Recognition of POP5 by a helical minibinder

The target was ribonuclease P/MRP protein subunit POP5 from Batrachochytrium dendrobatidis, taken as this sequence: MVRFKNRYLLCEIIFENGKISESLNLYQILNAIKESLSTNFGVFGLGVLAISLQVKYFNPFTGLAIVRVNRDYMRLVWACVSLITAINKRICMVKVVHVGGTIKLVQSQAIKYNQTIISKLRSDLVLSGN

The starting binder had 92 residues: SEEAEEELREIEEDMEELEELKEENKEFNEDVLEDLEEVAEKAGANKKEIQAQISIAKKLIKGTEELIEEIEEELEEELEELEEEIEEEEEG

Co-folded model of the target and the binder:
């Protein structure tokens, strides 16, 4: 038996004016992707993808999300996330930063990205506290 | 199959690497938290904005820990599925 091969999209969600949306959760991200599928590709697109489409991770403070999807539909989901213009009535854009065939590759880049942001915030706070 | 056994080895290697990443991230987070505690102590009376930013940093740290946990769960699920596949091949 052969396992399905998955693709993982590391997505950065950038809200208008760089504002952090602390109340946003991963189910709202998933629903936004499903709405983009339905709007741009119709009910057929939604039915085909709903089985394999998952949001595995979302941090509202970095705007990073990891989206898992079957390899065969990766390009469709990439298009759908790129067409998102608002989530929960807040204007945003979604940029696919990395694509990986294993969660490990995406994990390393997401952790590095998070640590870079944390380090910048630490540096700013240390300098301000002086 | 030979393909399934190769995938099993790769998952086991990934789990070992994940453990190393967990320890490295723990050290990074502890180092950051020590600096933030010092900033909070030195901020004194003018600290409300600084403490809000420290709270954000702590939420970012927690978010990274949750990411590592999710990856561990995914690898464990892949391992279980693959072990079941191998057992079915050996029985069949």
């Amino acid at each position: 038996m052969v396992r399905f091969k998955n693709r993982y999209l590391l997505c950065e969600i950038i809200f208008e004016n760089g504002k952090i949306s602390e109340s946003l959760n991963l189910y709202q991200i998933l629903n936004a992707i499903k709405e983009s599928l339905s709007t741009n590709f119709g009910v057929f697109g939604l039915g085909v993808l709903a089985i394999s489409l998952q949001v595995k991770y979302f941090n509202p403070f970095t705007g990073l999300a990891i989206v898992r999807v079957n390899r065969d539909y990766m390009r469709l989901v990439w298009a759908c996330v790129s067409l998102i213009t608002a989530i929960n009535k807040r204007i945003c854009m979604v940029k696919v930063v990395h694509v990986g065939g294993t969660i490990k590759l995406v994990q390393s880049q997401a952790i590095k990205y998070n640590q870079t942001i944390i380090s910048k915030l630490r540096s700013d706070l240390v300098l301000s506290g002086n | 199959s030979e393909e399934a056994e190769e995938e099993l080895r790769e998952i086991e290697e990934d789990m070992e690497e994940l453990e190393e990443l967990k320890e490295e991230n723990k050290e990074f987070n502890e180092d950051v938290l020590e600096d933030l505690e010092e900033v909070a102590e030195k901020a004194g009376a003018n600290k409300k904005e600084i403490q809000a930013q420290i709270s954000i940093a702590k939420k970012l740290i927690k978010g990274t820990e949750e990411l590592i946990e999710e990856i561990e769960e995914e690898l464990e699920e892949e391992l279980e599925e693959l072990e079941e596949e191998i057992e079915e091949e050996e029985e069949g």

The binder's two helices lay along a target helix running from Ile103 to Val126, which offered nonpolar side chains (Ile111, Ile118, Leu125) among polar ones (Lys104, Gln107, Asn114, Arg122). The site also included the target's strand residues Lys56, Tyr57 and Asn59, a loop bearing Phe61, and its N terminus. All structures and outcomes described here were computed, and none was confirmed by experiment. Each candidate was made by editing the best binder so far, called the parent sequence, and was compared with it.

The first candidate combined p.Gln53Phe and p.Ile71Phe in the second helix, where Gln53 had rested on target Leu125 and Ile71 on target Gln107. It came out behind in the prediction. The rings kept those partners and added target Leu121 and Lys104, respectively, but binder Val39 and Ala57 lost packing. The extra bulk may have disturbed the fit of the helices.

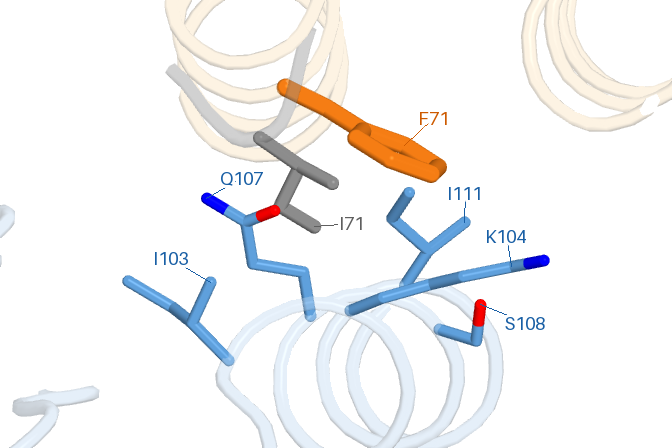
The edit p.Ile71Phe, with the old side chain gray, the new one orange, and target residues including Lys104 and Gln107 blue. The close-ups each come from a single predicted structure, whose polar contacts are dashed; the text goes by what most predictions agree on, which may be fewer bonds.

The edits p.Asn25Ser and p.Gly63Glu replaced an asparagine hydrogen-bonded to target Gln115 and a glycine with a backbone hydrogen bond to target Tyr57. The predicted effect was negative. Ser25 hardly reached Gln115, and Glu63 lay against target Asn59. Both hydrogen bonds were gone, and either loss could have contributed.

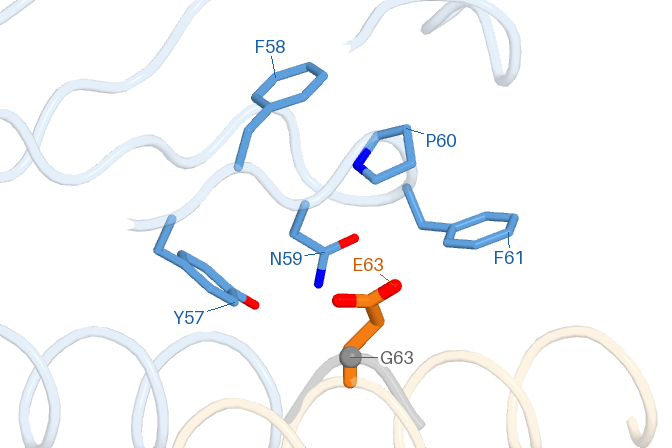
The edit p.Gly63Glu beside target Tyr57, Asn59 and Phe61.

Next, p.Gly63Ala changed the same glycine, while p.Glu74Asp shortened a glutamate that had formed salt bridges with target Lys56 and Arg68 and contacted target Tyr8 and Ile103. This candidate was more likely to bind, by the model, and became the parent sequence. Both new residues only grazed the target, but binder Leu21 now packed against target Ile111, and binder Leu60 against target Ile117. Better nonpolar packing may have outweighed the lost charge pairs.

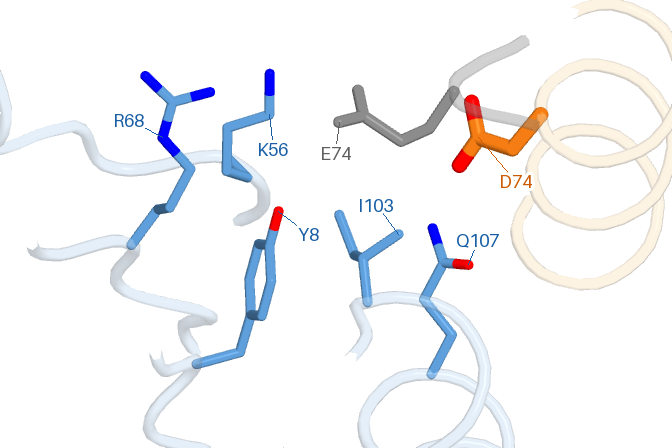
The edit p.Glu74Asp among target Tyr8, Lys56, Arg68 and Ile103.

The following candidate carried p.Lys47Glu, at a loop position with no lasting target contact, and p.Lys59Arg, at a lysine that paired with target Glu22 and leaned on target Phe61. It was computed to be favorable, and both edits were kept. Arg59 held the same partners, and binder Ile61 gained contact with target Ile118. The flat, charged end of arginine may suit a site with both an acid and an aromatic ring, although the loop's charge reversal could also have helped near this basic target.

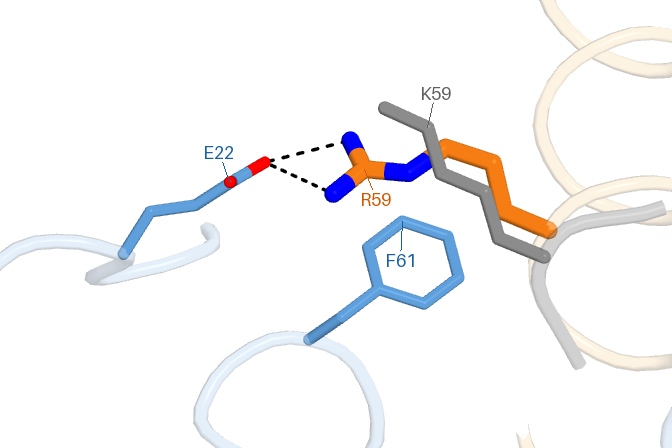
The edit p.Lys59Arg with target Glu22 and Phe61.

The edits p.Ile56Met, p.Arg59Trp and p.Thr64Ser came together. Ile56 and Arg59 had shared target Phe61, while Thr64 had touched target Ile111 and hydrogen-bonded to target Asn114. The combination was predicted to be strongly deleterious, and the binder shifted. Met56 and Trp59 both covered Phe61, but the salt bridge to target Glu22 was lost and Ser64 only brushed Asn114. Added nonpolar surface apparently could not replace these polar interactions.

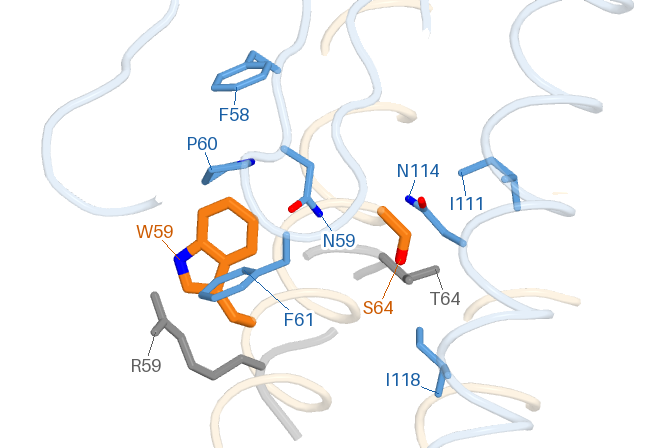
The edits p.Arg59Trp and p.Thr64Ser near target Phe61, Ile111 and Asn114.

In the first helix, p.Asp14Leu and p.Leu21Glu altered an aspartate at the fringe of target Lys104 and a leucine seated on target Ile111. The candidate came out far behind in the prediction. In a displaced binder, Leu14 skimmed target Thr102 and Glu21 lay against Lys104. Putting a charge where leucine had covered a nonpolar patch was a plausible cause.

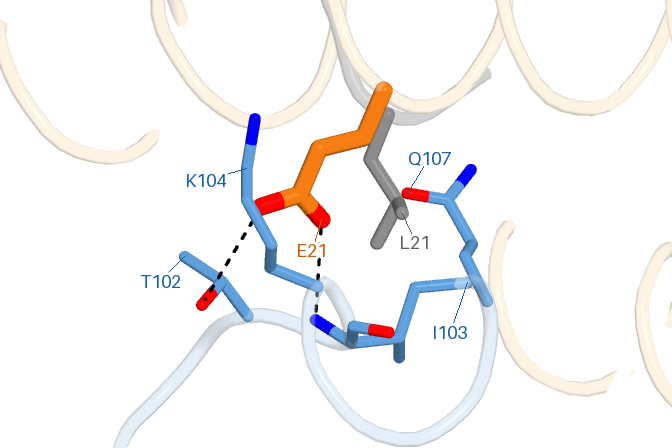
The edit p.Leu21Glu near target Thr102, Lys104 and Gln107, with the old binder laid onto the new pose.

The pair p.Asp35Tyr and p.Arg59Leu changed Asp35, which had met target Arg122 and Val126, and Arg59, the partner of target Glu22 and Phe61. The predicted effect was strongly negative. The model could not place this binder reliably, so no new contacts could be read. Each edit removed a salt-bridging side chain, which may have left the helices poorly anchored.

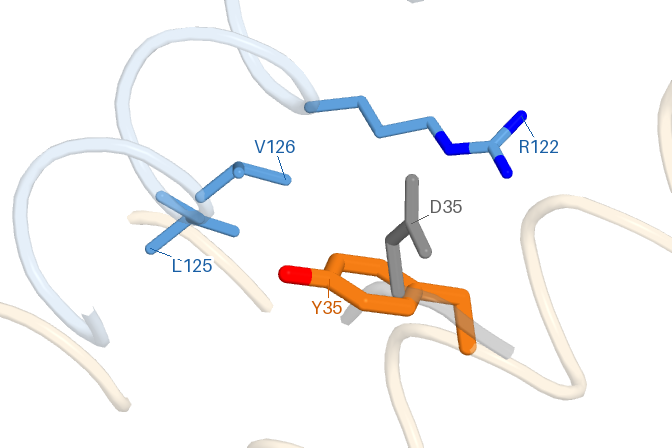
The edit p.Asp35Tyr with target Arg122, Leu125 and Val126.

Another candidate joined p.Leu18Asn, p.Thr64Asn and p.Ile71Ala. Leu18 had lacked a regular partner, Thr64 had engaged target Ile111 and Asn114, and Ile71 had touched target Gln107. The set was predicted to be beneficial and was carried forward. Asn18 hydrogen-bonded to Gln107, which Ala71 still touched, and Asn64 kept threonine's interactions while also packing against Asn114. Binder Glu7 settled along target Met1, Val2 and Arg3. Matching amides with amides, which both donate and accept hydrogen bonds, probably helped, though no edit was tested alone.

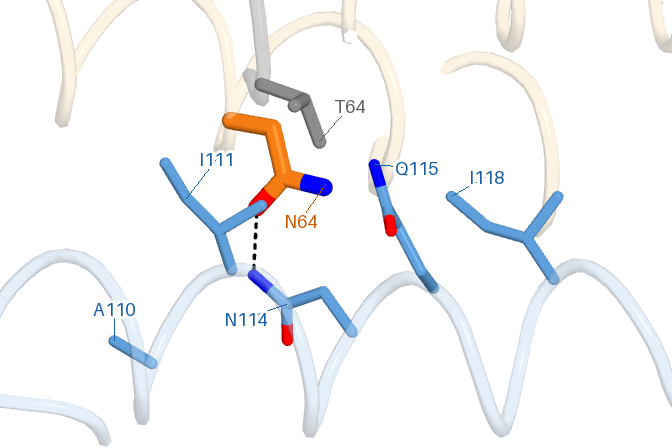
The edit p.Thr64Asn beside target Ile111, Asn114 and Gln115.

The edits p.Gln53Leu, p.Ala57Leu and p.Ala63Ser replaced the glutamine on target Leu125, an alanine just reaching target Ile118 and Leu121, and an alanine loosely bordering target Tyr57 and Asn59. This candidate was much less likely to bind, by the model. Yet Leu53 stayed on Leu125, Leu57 packed against Ile118 and Leu121, and Ser63 hydrogen-bonded to Tyr57 and Asn59. These local contacts did not explain the loss.

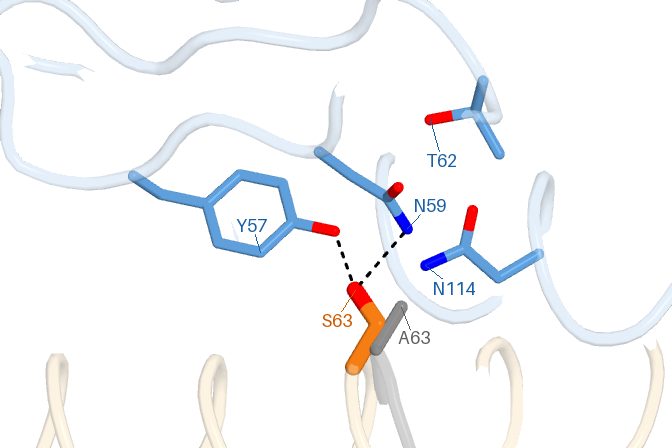
The edit p.Ala63Ser among target Tyr57, Asn59, Thr62 and Asn114.

The edit p.Ala63Ser was then paired with p.Ile68Phe, at an isoleucine lying on target Ile111. The result was computed to be unfavorable. Ser63 formed the same hydrogen bonds, and Phe68 spanned target Gln107 and Ile111. The ring may have crowded the interface, or the serine's bonds may not have repaid the cost of taking its hydroxyl out of water.

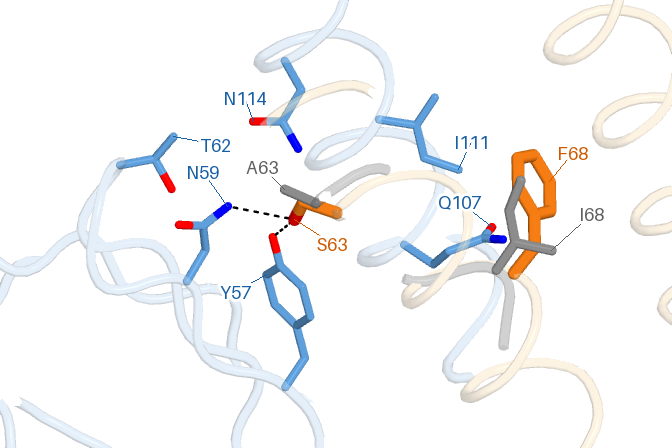
The edits p.Ala63Ser and p.Ile68Phe with target Tyr57, Asn59, Gln107 and Ile111.

With p.Gln53Lys and p.Ala63Ser, the glutamine on target Leu125 changed alongside the same alanine. The candidate came out behind in the prediction. Lys53 stretched across target Leu121 and Leu125, and Ser63 again bonded to target Tyr57 and Asn59. Suspicion fell on the recurring serine, although a charge beside nonpolar leucines could also have been costly.

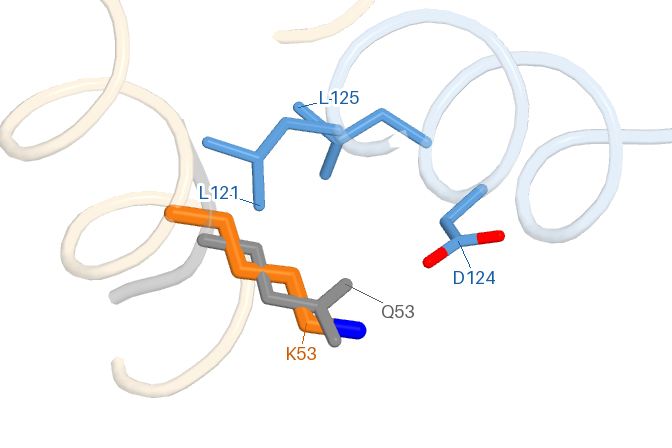
The edit p.Gln53Lys near target Leu121, Asp124 and Leu125.

The edits p.Ala63Ile and p.Glu70Lys enlarged that alanine and reversed the charge of a glutamate lying against target Lys56 and Tyr57. They were predicted to be neutral, and the parent sequence stood. Ile63 fitted against target Asn59, Phe61 and Thr62, while Lys70 retained only Tyr57. Position 63 apparently had room for a larger nonpolar group, though a gain and a loss may have cancelled.

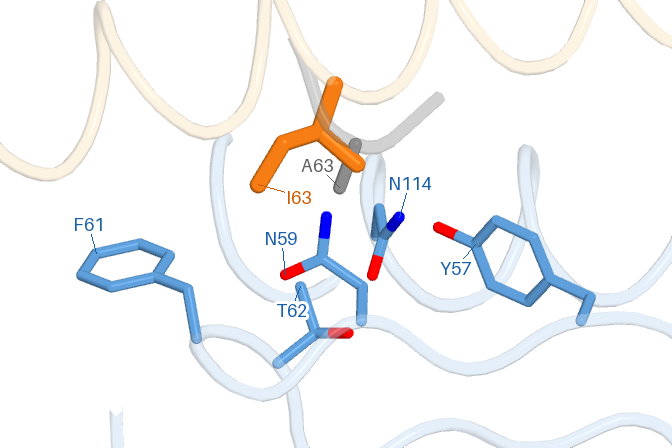
The edit p.Ala63Ile beside target Asn59, Phe61 and Thr62.

In the next candidate, p.Glu10Ser changed a neighbor of target Arg3, and p.Asp35Trp changed the salt-bridge partner of target Arg122. It came out about level in the prediction and was not kept. Ser10 hydrogen-bonded to Arg3, and Trp35 lay over Arg122 and target Leu125, while binder Val39 and Ile50 lost their contact with Leu125. The broad ring may have compensated for the interactions it displaced.

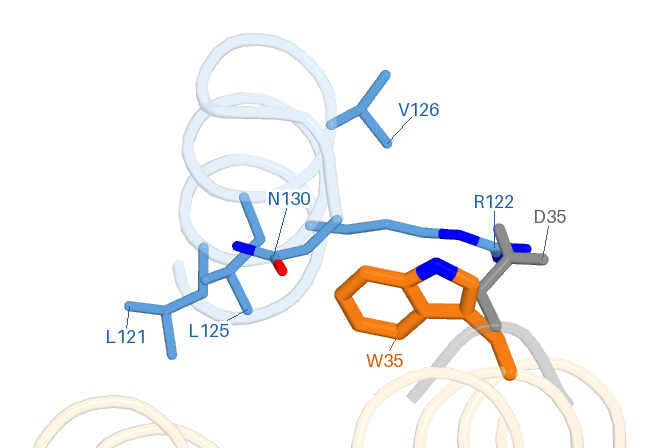
The edit p.Asp35Trp with target Arg122, Leu125 and Val126.

The edits p.Ala4Leu, p.Arg59His and p.Ala63Ser involved an alanine without a stable contact, the arginine at target Glu22 and Phe61, and the alanine near target Tyr57. They were computed to be highly unfavorable. The binder took up a different position, with His59 and Ser63 disengaged and Leu4 just reaching target Arg3. Histidine, shorter than arginine and mostly uncharged, probably could not sustain the salt bridge.

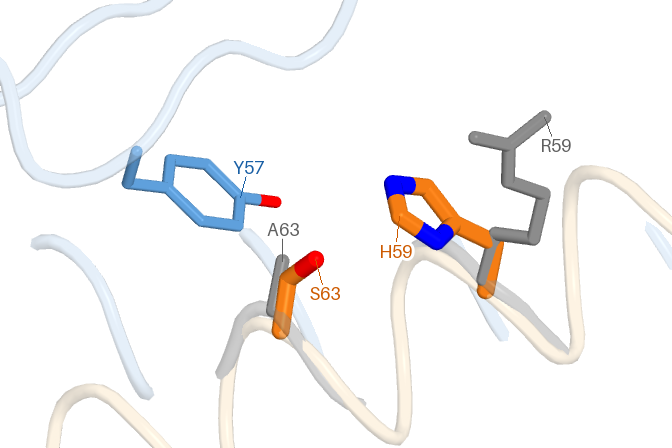
The edits p.Arg59His and p.Ala63Ser with target Tyr57, the old binder superimposed on the new pose.

The pair p.Ile11Pro and p.Glu77Ile replaced an isoleucine touching target Arg3 and a glutamate paired with target Lys56. The predicted effect was negative. Neither new residue held a contact, and binder Asp14 lost its salt bridge to Arg3. Proline may have distorted the first helix, in addition to any cost of the missing charge at position 77.

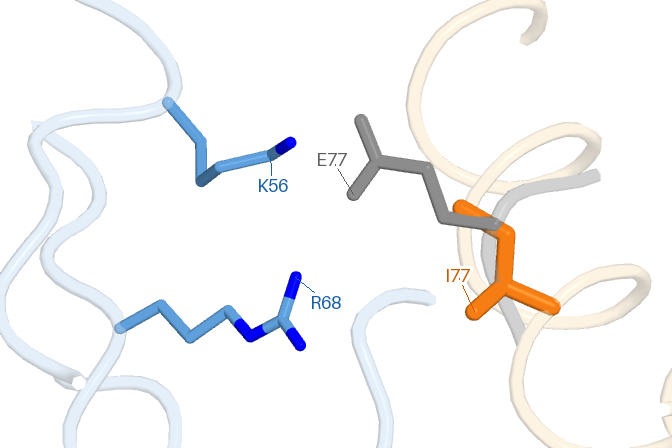
The edit p.Glu77Ile near target Lys56 and Arg68.

Toward the binder's C terminus, p.Glu78Ile and p.Glu85Lys changed a salt-bridge partner of target Arg3 and a residue resting on target Val2. The candidate was about as likely to bind as the parent sequence, by the model, and was set aside. Ile78 only grazed target Tyr8 and Arg68, and Lys85 found no consistent partner. The original contacts at this edge seemed to contribute little.

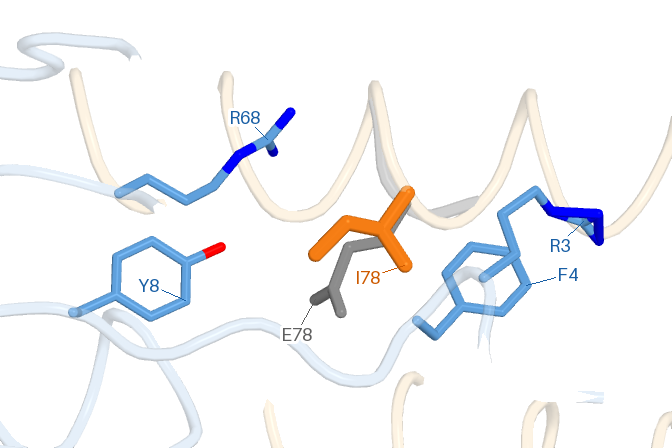
The edit p.Glu78Ile among target Arg3, Tyr8 and Arg68.

The edits p.Arg59His and p.Asn64Ser altered the arginine at target Glu22 and Phe61 and the asparagine at target Ile111 and Asn114. They were predicted to be strongly deleterious. The binder docked differently, and neither new residue stayed in touch with the target. One or both of the original side chains probably helped hold the second helix in register.

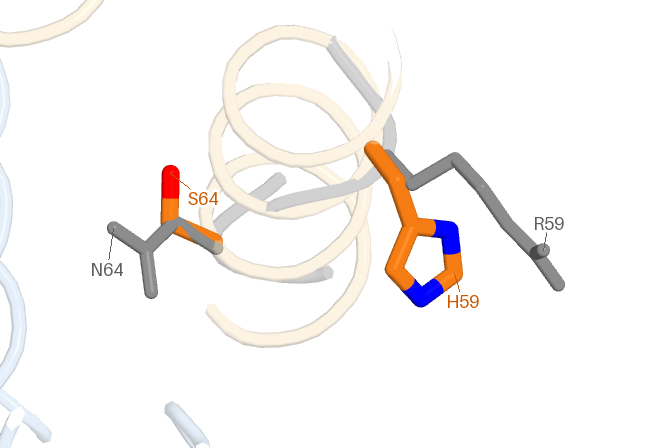
The edits p.Asn64Ser and p.Arg59His, with the old binder laid onto the new pose.

The pair p.Asp14Glu and p.Glu70Ala lengthened an aspartate bridging target Arg3 and Lys104 and trimmed the glutamate on target Lys56 and Tyr57. The predicted effect was negligible, and the parent sequence was retained. Glu14 moved to target Thr102, while Ala70 still touched Tyr57. The lost interactions were perhaps dispensable, or were offset by new hydrogen bonds such as that from binder Glu78 to target Tyr8.

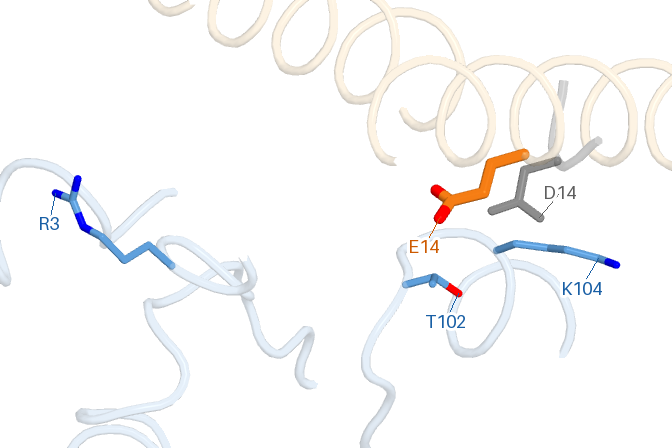
The edit p.Asp14Glu with target Arg3, Thr102 and Lys104.

The best design overall carried p.Leu18Asn, p.Lys47Glu, p.Lys59Arg, p.Gly63Ala, p.Thr64Asn, p.Ile71Ala and p.Glu74Asp. It came out far ahead of the starting binder in the prediction, and its interface was modelled with confidence.

Its sequence was: SEEAEEELREIEEDMEENEELKEENKEFNEDVLEDLEEVAEKAGANEKEIQAQISIAKRLIKANEELIEEAEEDLEEELEELEEEIEEEEEG

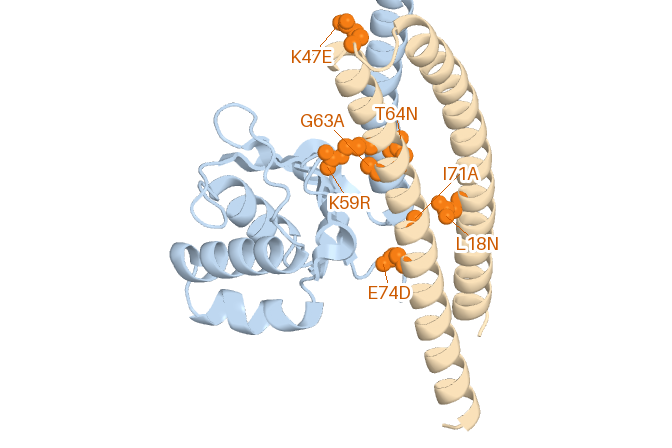
The whole final complex, with the target pale blue, the binder pale orange, and side chains that differ from the start as orange spheres.

Taken together, the predictions favored a nonpolar seam along the target helix, bordered by matched polar groups. In the best design, binder Leu21, Leu67 and Ile68 covered target Ile111, binder Phe28, Val32 and Leu60 covered target Ile118, and binder Val39 and Ile50 met target Leu125. Acidic side chains faced target Arg3, Lys56, Lys104 and Arg122, with binder Asp74 by then paired to Lys56. Several of these acids seemed replaceable, since neutral candidates included changes at binder positions 10, 14, 35, 70 and 78.

Because edits always came in groups, the preferences of single positions remained inferences. The predictions favored a long cationic side chain at binder position 59, arginine in the best design, for target Glu22 and Phe61. They also favored asparagines at 64 and 18 for target Asn114 and Gln107, glutamine at 53, and alanines at 63 and 71. Every candidate that lost the charge at 59, placed serine at 63 or 64, or replaced Gln53 fared worse, as did those with glutamate at 21 or 63, proline at 11, or phenylalanine at 68 or 71. On this surface, the model preferred a modest fit that preserved the seam and its polar anchors to one that merely added contacts.